# Minibinder design against a Lachnospiraceae macro domain-containing protein

The target is a macro domain-containing protein from unclassified Lachnospiraceae.

Target sequence: MVFTEVQEDLFQLPEDYYLAQCISSDFAFTSNTSQAFDKKYGTRSELKRRSMAGMSTAGTYPTVIQTDREPGDGQVFNLVTKEHYYGTTSYETLQQCLALMKERVINQRIEKLAMPQIGCDQDQLEWLKVSTLILKTFADVKNLEIMVCLP

Starting minibinder: GNPILDEIDAKRLSPGQTLKSYLELKKEVKVELEKLKKALKKTKKKVKKAKEGSEEHKKLELEELLLAYDVEDAKIMIGVIDERIAAARAAMQ

Here is the predicted structure of the unmutated complex.
Amino acid sequence: MVFTEVQEDLFQLPEDYYLAQCISSDFAFTSNTSQAFDKKYGTRSELKRRSMAGMSTAGTYPTVIQTDREPGDGQVFNLVTKEHYYGTTSYETLQQCLALMKERVINQRIEKLAMPQIGCDQDQLEWLKVSTLILKTFADVKNLEIMVCLP
Amino acid sequence: GNPILDEIDAKRLSPGQTLKSYLELKKEVKVELEKLKKALKKTKKKVKKAKEGSEEHKKLELEELLLAYDVEDAKIMIGVIDERIAAARAAMQ
């Protein structure tokens, strides 16, 4: 597994990148990052539509939900780390979400994963600790590139 | 799931009764949508009057965002209801 931190625009990455973000199970999308995902990909709208159509387990966390970059591709991982937008998450809860995403990455043979500094905007987690969790979780995943897109 | 939509499905109504239920629900959601639009308009005016960078302005911006999402959610709900109306009409033919 290769881990890099770069000055790149997450939303301009090539189409073979899977993207990841953290959200709350209330789908409030109040962070700058989550608003950008919704503006670019309709992420919040799709999650709400699934919930209203009876196709989702709204209110459940920790969990991981895949939505699209392009129709049908499933290339956005939404790590559900807390119930309410105003709540807090823990390193343990984030670790559980990362473990769930890892299983999807292995099973789907994903080679390119990109994310912002997850957990560090609204949740106030320390990036050194978060990046350590990411490294430990994905250390044994072969043929994986993880790119962290810095602000 | 949506509890209201799930309740209608659970009643095992005829296609005609199902159609009537969804038409009534759509009417109720449209009324709520108009109330939310009015609330959003009022909140947008408060945001413009509040001092940029103040705690009041930040609180109002969050309120505006959440109301805008409530408006969008009502529109999404109408779309889901319309799909179920179409299915019920097709089942009556």

All structures and changes in binding described here come from computation, not experiment.

## 1. Leu65→Ala/Ile76→Lys

With Leu65→Ala/Ile76→Lys, predicted binding was far weaker than for the starting design. Both positions lie on the binder's third helix, where Leu65 had packed against target Thr30 and Gln35, and Ile76 against target Ser45, Arg49 and Met52. The variant could not be placed reliably on the target. Alanine removes most of a nonpolar side chain, while lysine would bring positive charge near Arg49, so either substitution could have been responsible.

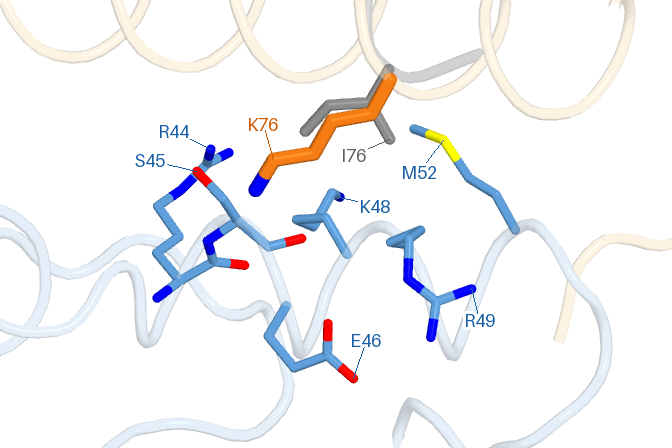
Ile76→Lys, overlaid on the earlier pose near target Ser45, Arg49 and Met52, with the old side chain gray, the new one orange and target residues blue. These views use one predicted model apiece and draw its polar contacts as dashes; only those that persist from model to model count as bonds in the text.

## 2. Leu65→Asn

Leu65→Asn underperformed the starting design in silico by a wide margin, and its binding mode was uncertain. Asparagine is close to leucine in size but ends in a polar amide. Although target Thr30 and Gln35 are polar themselves, they also offer carbon surfaces, and leucine's nonpolar fit against these probably mattered.

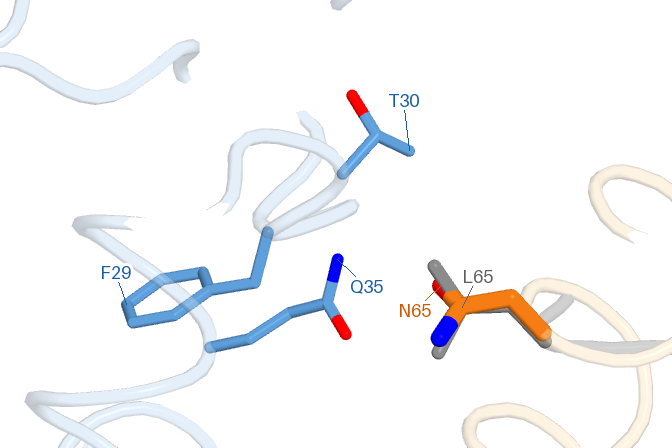
Leu65→Asn, overlaid on the earlier pose beside target Phe29, Thr30 and Gln35.

## 3. Leu66→Tyr

The modelled interaction became much weaker with Leu66→Tyr. Binder Leu66, on the third helix, had rested against target Tyr85 in a loop. Two tyrosine rings can pack together, but no dependable pose emerged, suggesting that the longer, flatter side chain did not fit this space.

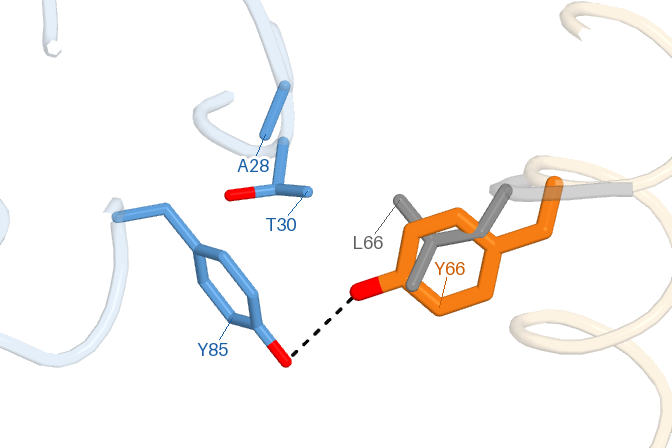
Leu66→Tyr with target Ala28, Thr30 and Tyr85.

## 4. Leu65→Val/Leu66→Ile

Leu65→Val/Leu66→Ile ranked far worse than the starting design. The leucines had covered target Thr30, Gln35 and Tyr85, and without them the model found no convincing arrangement. Both replacements are nonpolar, but they branch close to the backbone, which changes their reach and suits a helix less well. Their individual effects could not be separated.

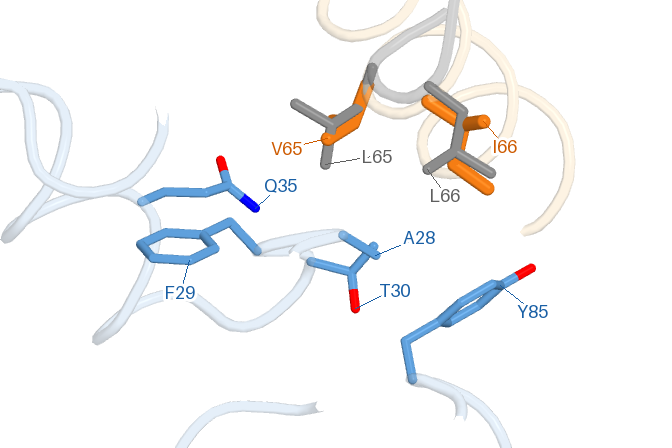
Leu65→Val/Leu66→Ile with target Thr30, Gln35 and Tyr85.

## 5. Asn2→Tyr/Leu65→Lys

By the model, Asn2→Tyr/Leu65→Lys was much less likely to bind. Asn2, in the binder's N-terminal loop, had touched target Met52, and Leu65 had lain against target Thr30 and Gln35. The new complex was too uncertain to interpret. Losing Leu65 was a plausible cause given step 2, although the bulky tyrosine may also have contributed.

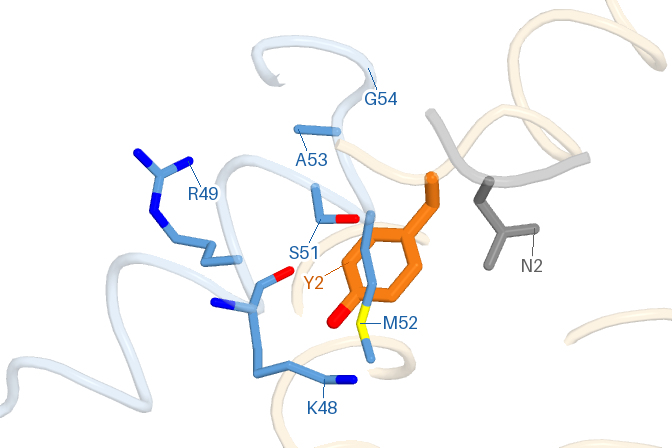
Asn2→Tyr, overlaid on the earlier pose near target Ser51, Met52 and Ala53.

## 6. Asp73→Glu

Asp73→Glu sharply weakened predicted binding. From the third helix, binder Asp73 had formed salt bridges with target Arg44 and Lys48 while packing against Lys48 and Met52. Glutamate keeps the charge and adds just one methylene group, yet it gave no reliable pose. This basic patch seemed to need a carboxylate at the right distance from the helix.

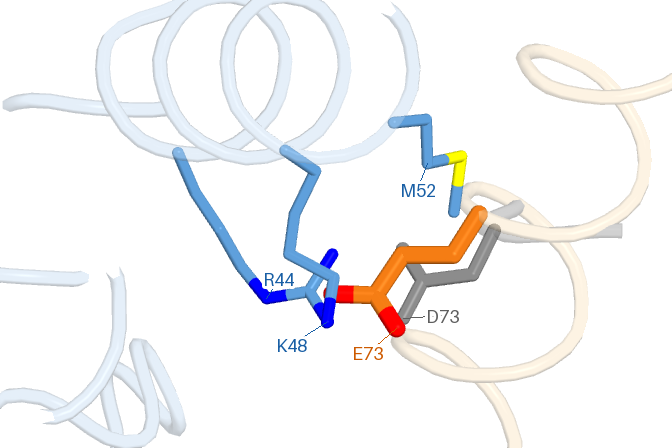
Asp73→Glu, overlaid on the earlier pose with target Arg44, Lys48 and Met52.

## 7. Tyr69→Gln/Asp73→Trp

Tyr69→Gln/Asp73→Trp ranked far below the starting design. Binder Tyr69, a helical turn from Asp73, had packed against target Ala28, Phe29 and Arg44 and hydrogen-bonded to the Phe29 backbone. Glutamine lacks its ring, and tryptophan cannot replace the salt bridges of Asp73. Either loss might explain why the model failed to settle on a complex.

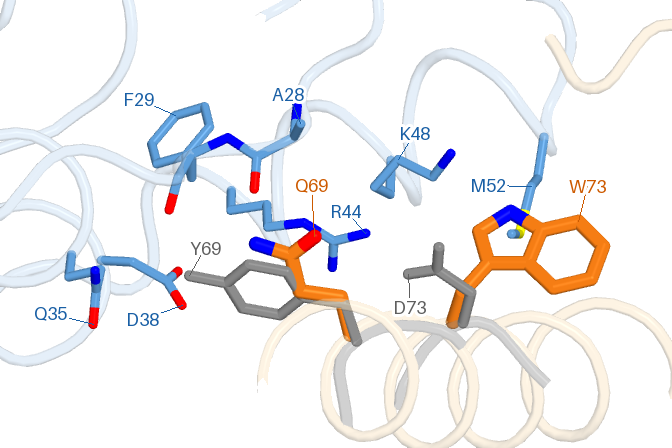
Tyr69→Gln/Asp73→Trp, overlaid on the earlier pose near target Ala28, Phe29, Arg44 and Lys48.

## 8. Asp9→Gln/Met77→Tyr

Asp9→Gln/Met77→Tyr left predicted binding about unchanged. On the binder's first helix, Asp9 had made no lasting target contact, whereas Gln9 hydrogen-bonded to the backbone and side chain of target Ser51 and packed against Met52. On the third helix, Tyr77 touched Met52 as Met77 had. Binder Gly1 lost its backbone hydrogen bond to Ser51, so gains and losses may have cancelled. The starting design remained the best design so far.

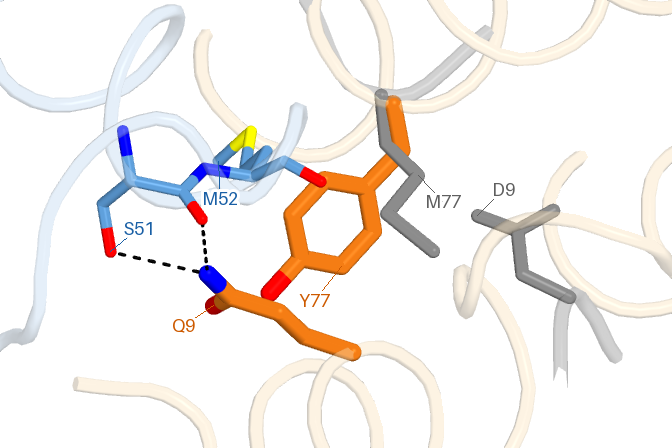
Asp9→Gln/Met77→Tyr with target Ser51 and Met52, the old binder overlaid on the new pose.

## 9. Leu62→Met

Leu62→Met underperformed heavily in silico. At this third-helix position, both leucine and methionine packed against target Thr30, so the contacts did not explain the drop. The flexible, unbranched methionine may have fitted less snugly.

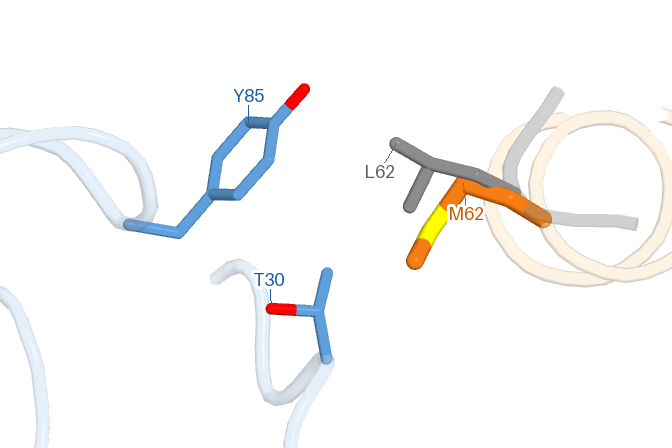
Leu62→Met with target Thr30 and Tyr85.

## 10. Leu25→Ala

Leu25→Ala outperformed the starting design in silico. Position 25 lies on the binder's second helix, and neither residue made steady contact with the target. Elsewhere, binder Asn2 gained a hydrogen bond to the backbone of target Met52. The effect was presumably indirect, perhaps a small adjustment in how the binder's helices packed. This variant became the best design so far, and Ala25 was carried forward.

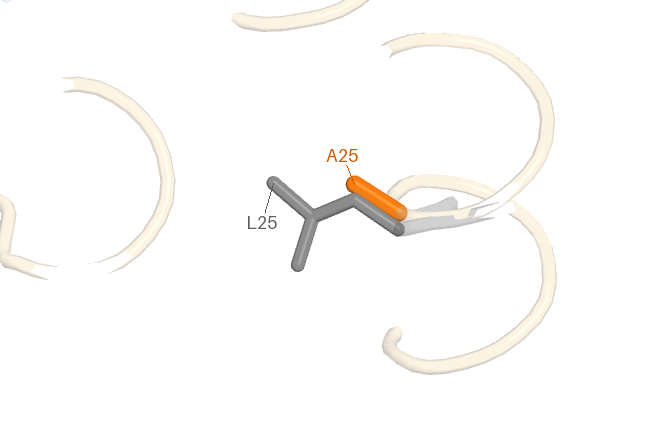
Leu25→Ala, with no target residue near enough to be drawn.

## 11. Asp9→Gln/Tyr69→Phe

Adding Asp9→Gln/Tyr69→Phe to the Ala25 design made the modelled interaction far weaker, and the pose became unreliable. Phenylalanine keeps the ring that had packed against target Ala28, Phe29 and Arg44, but has no hydroxyl to bond with the Phe29 backbone. Because Gln9 had been tolerated in step 8, the missing hydroxyl was the likelier cause, though it was not tested alone.

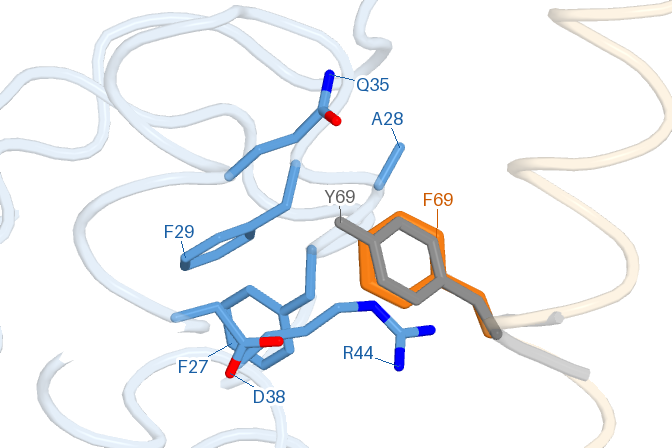
Tyr69→Phe, overlaid on the earlier pose near target Ala28, Phe29 and Arg44.

## 12. Leu62→Asp/Tyr69→His

Leu62→Asp/Tyr69→His ranked much worse than the Ala25 design, with no trustworthy placement on the target. Aspartate put a charge where Leu62 had packed against target Thr30 and Tyr85. Histidine is aromatic and can form hydrogen bonds, but may be too short to reach the target's Phe29 backbone as Tyr69 had. Either change could have disrupted the interface.

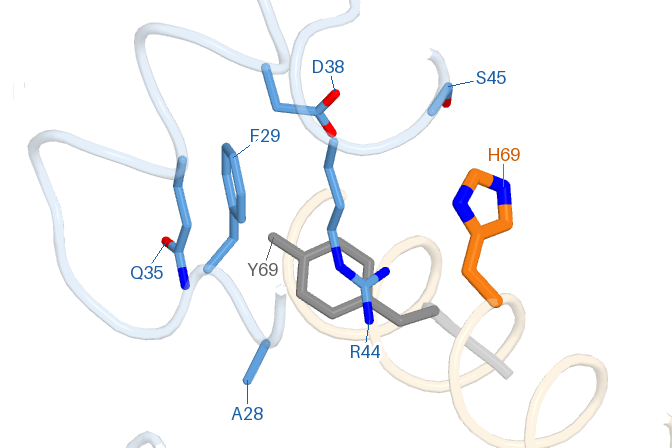
Tyr69→His with target Ala28, Phe29 and Arg44.

## 13. Tyr69→Asp/Ala90→Arg

The model judged Tyr69→Asp/Ala90→Arg far less likely to bind than the Ala25 design, and could not position it with confidence. Ala90, near the end of the binder's third helix, had made no steady target contact, so suspicion fell mainly on position 69. Aspartate might in principle pair with target Arg44, but it lacks tyrosine's reach and broad packing surface.

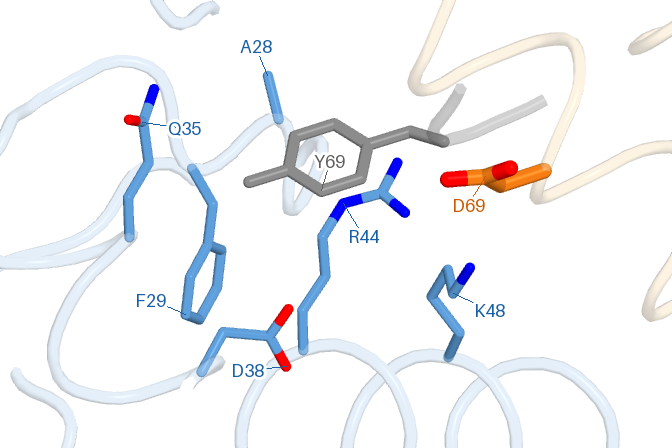
Tyr69→Asp with target Ala28, Phe29 and Arg44.

## 14. Tyr69→Arg/Asp73→Tyr

Predicted binding was far weaker with Tyr69→Arg/Asp73→Tyr than for the Ala25 design. The binder adopted a different pose, and these positions no longer met target Phe29, Arg44 or Lys48. Arg69 instead formed a salt bridge with target Glu5, hydrogen-bonded to Ser131 and packed against Leu128 and Leu135, while Tyr73 touched target Met1 and Leu135. Removing an acid and adding a base probably made the helix a poor match for the original, positively charged patch.

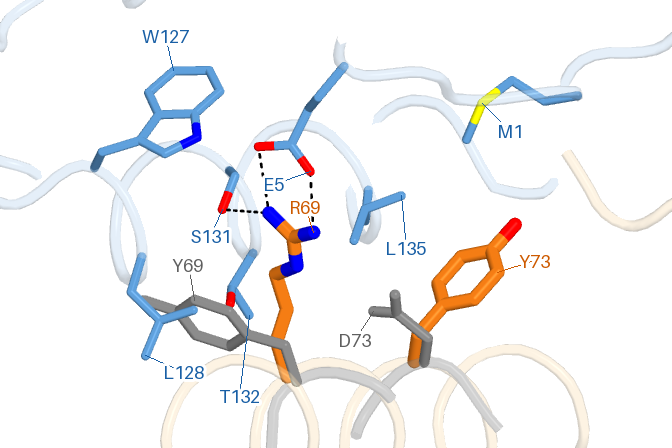
Tyr69→Arg/Asp73→Tyr with target Met1, Glu5, Leu128, Ser131 and Leu135, the old binder overlaid on the new pose.

## 15. Asp9→Gln/Lys20→Glu

With Asp9→Gln/Lys20→Glu, predicted binding was stronger than for the Ala25 design. Unlike Asp9, the longer, neutral Gln9 hydrogen-bonded to the backbone and side chain of target Ser51 and packed against Met52. Position 20, on the second helix, stayed out of steady contact before and after. Binder Leu13 gained packing against Met52 and binder Arg84 a hydrogen bond to the target's Ala53 backbone, while Asn2 lost its contacts with Met52.

Gln9 offered the more visible explanation, but the charge reversal at position 20 could also have helped. Both substitutions were carried forward in the best design so far.

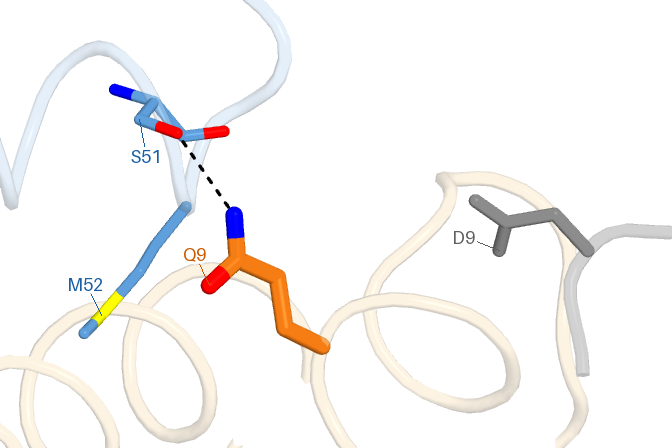
Asp9→Gln with target Ser51 and Met52, the old binder overlaid on the new pose.

## 16. Met77→Phe

Met77→Phe ranked worse than the design from step 15. Phe77 still packed against target Met52, but binder Leu13 lost contact with that residue, and Gln9 traded a hydrogen bond to Ser51 for one to the Met52 backbone. Binder Glu72 gained a salt bridge with target Arg44 while also approaching the like-charged Asp38. The rigid ring may have shifted the packing around Met52, a cost that could also have offset Gln9 when tyrosine occupied this position in step 8.

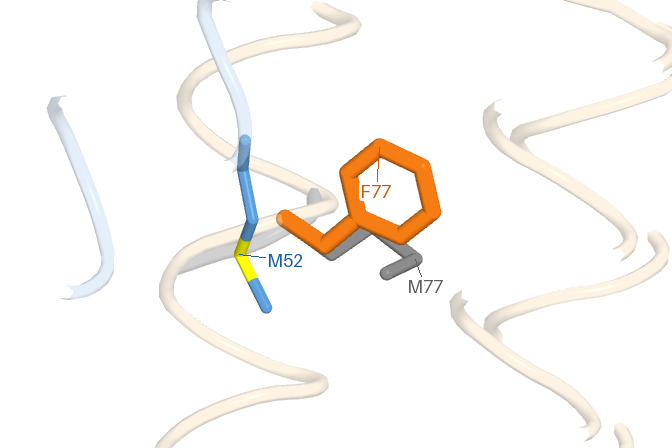
Met77→Phe with target Met52.

## 17. Leu65→Tyr/Leu66→Ile

Leu65→Tyr/Leu66→Ile greatly underperformed the step 15 design in silico. Tyr65 kept contact with target Thr30 and hydrogen-bonded to the backbones of Ala28 and Phe29, but lost leucine's packing against Gln35. Leu66 had only grazed target Thr30 and Tyr85, and Ile66 made no steady contact. Binder Leu62 also came away from Thr30, while Ile76 gained contact with target Lys48. The new hydrogen bonds apparently did not compensate for the disturbed leucine packing.

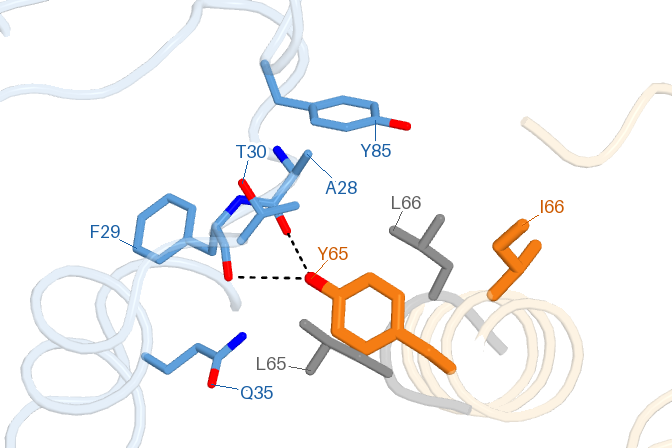
Leu65→Tyr/Leu66→Ile with target Ala28, Phe29, Thr30, Gln35 and Tyr85.

## Final design and what the predictions favor

The best design overall came from step 15 and carried Asp9→Gln/Lys20→Glu/Leu25→Ala. It ranked far better than the starting design, and its interface was predicted with confidence.

Final minibinder: GNPILDEIQAKRLSPGQTLESYLEAKKEVKVELEKLKKALKKTKKKVKKAKEGSEEHKKLELEELLLAYDVEDAKIMIGVIDERIAAARAAMQ

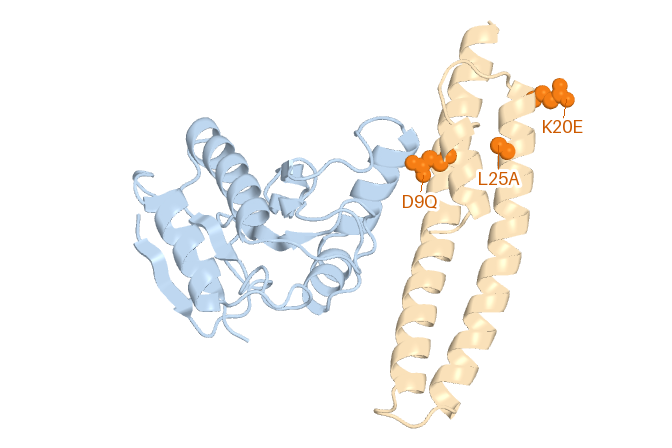
The final complex, with the target pale blue, the binder pale orange and side chains that differ from the start as orange spheres.

The predictions favor keeping the binding face of the third helix intact. Leucines at binder positions 62, 65 and 66 suit the surface formed by target Thr30, Gln35 and Tyr85, and even nonpolar replacements fared badly. Position 69 appears to need tyrosine, with a ring for packing and a hydroxyl for the target's Phe29 backbone, although it was only changed alongside other positions. Position 73 favors the short acid aspartate facing target Arg44 and Lys48.

Around target Met52, the best model has nonpolar binder residues Leu13, Ile76, Met77 and Val80, with Gln9 and Arg84 hydrogen-bonding to the flanking target residues Ser51 and Ala53. The gains came from substitutions outside the third helix, two of them at positions without steady target contact. The predictions argue against polar or bulky replacements for the interface leucines, a longer acid at 73, phenylalanine at 77 and, more tentatively, positive charge facing the target's basic patch.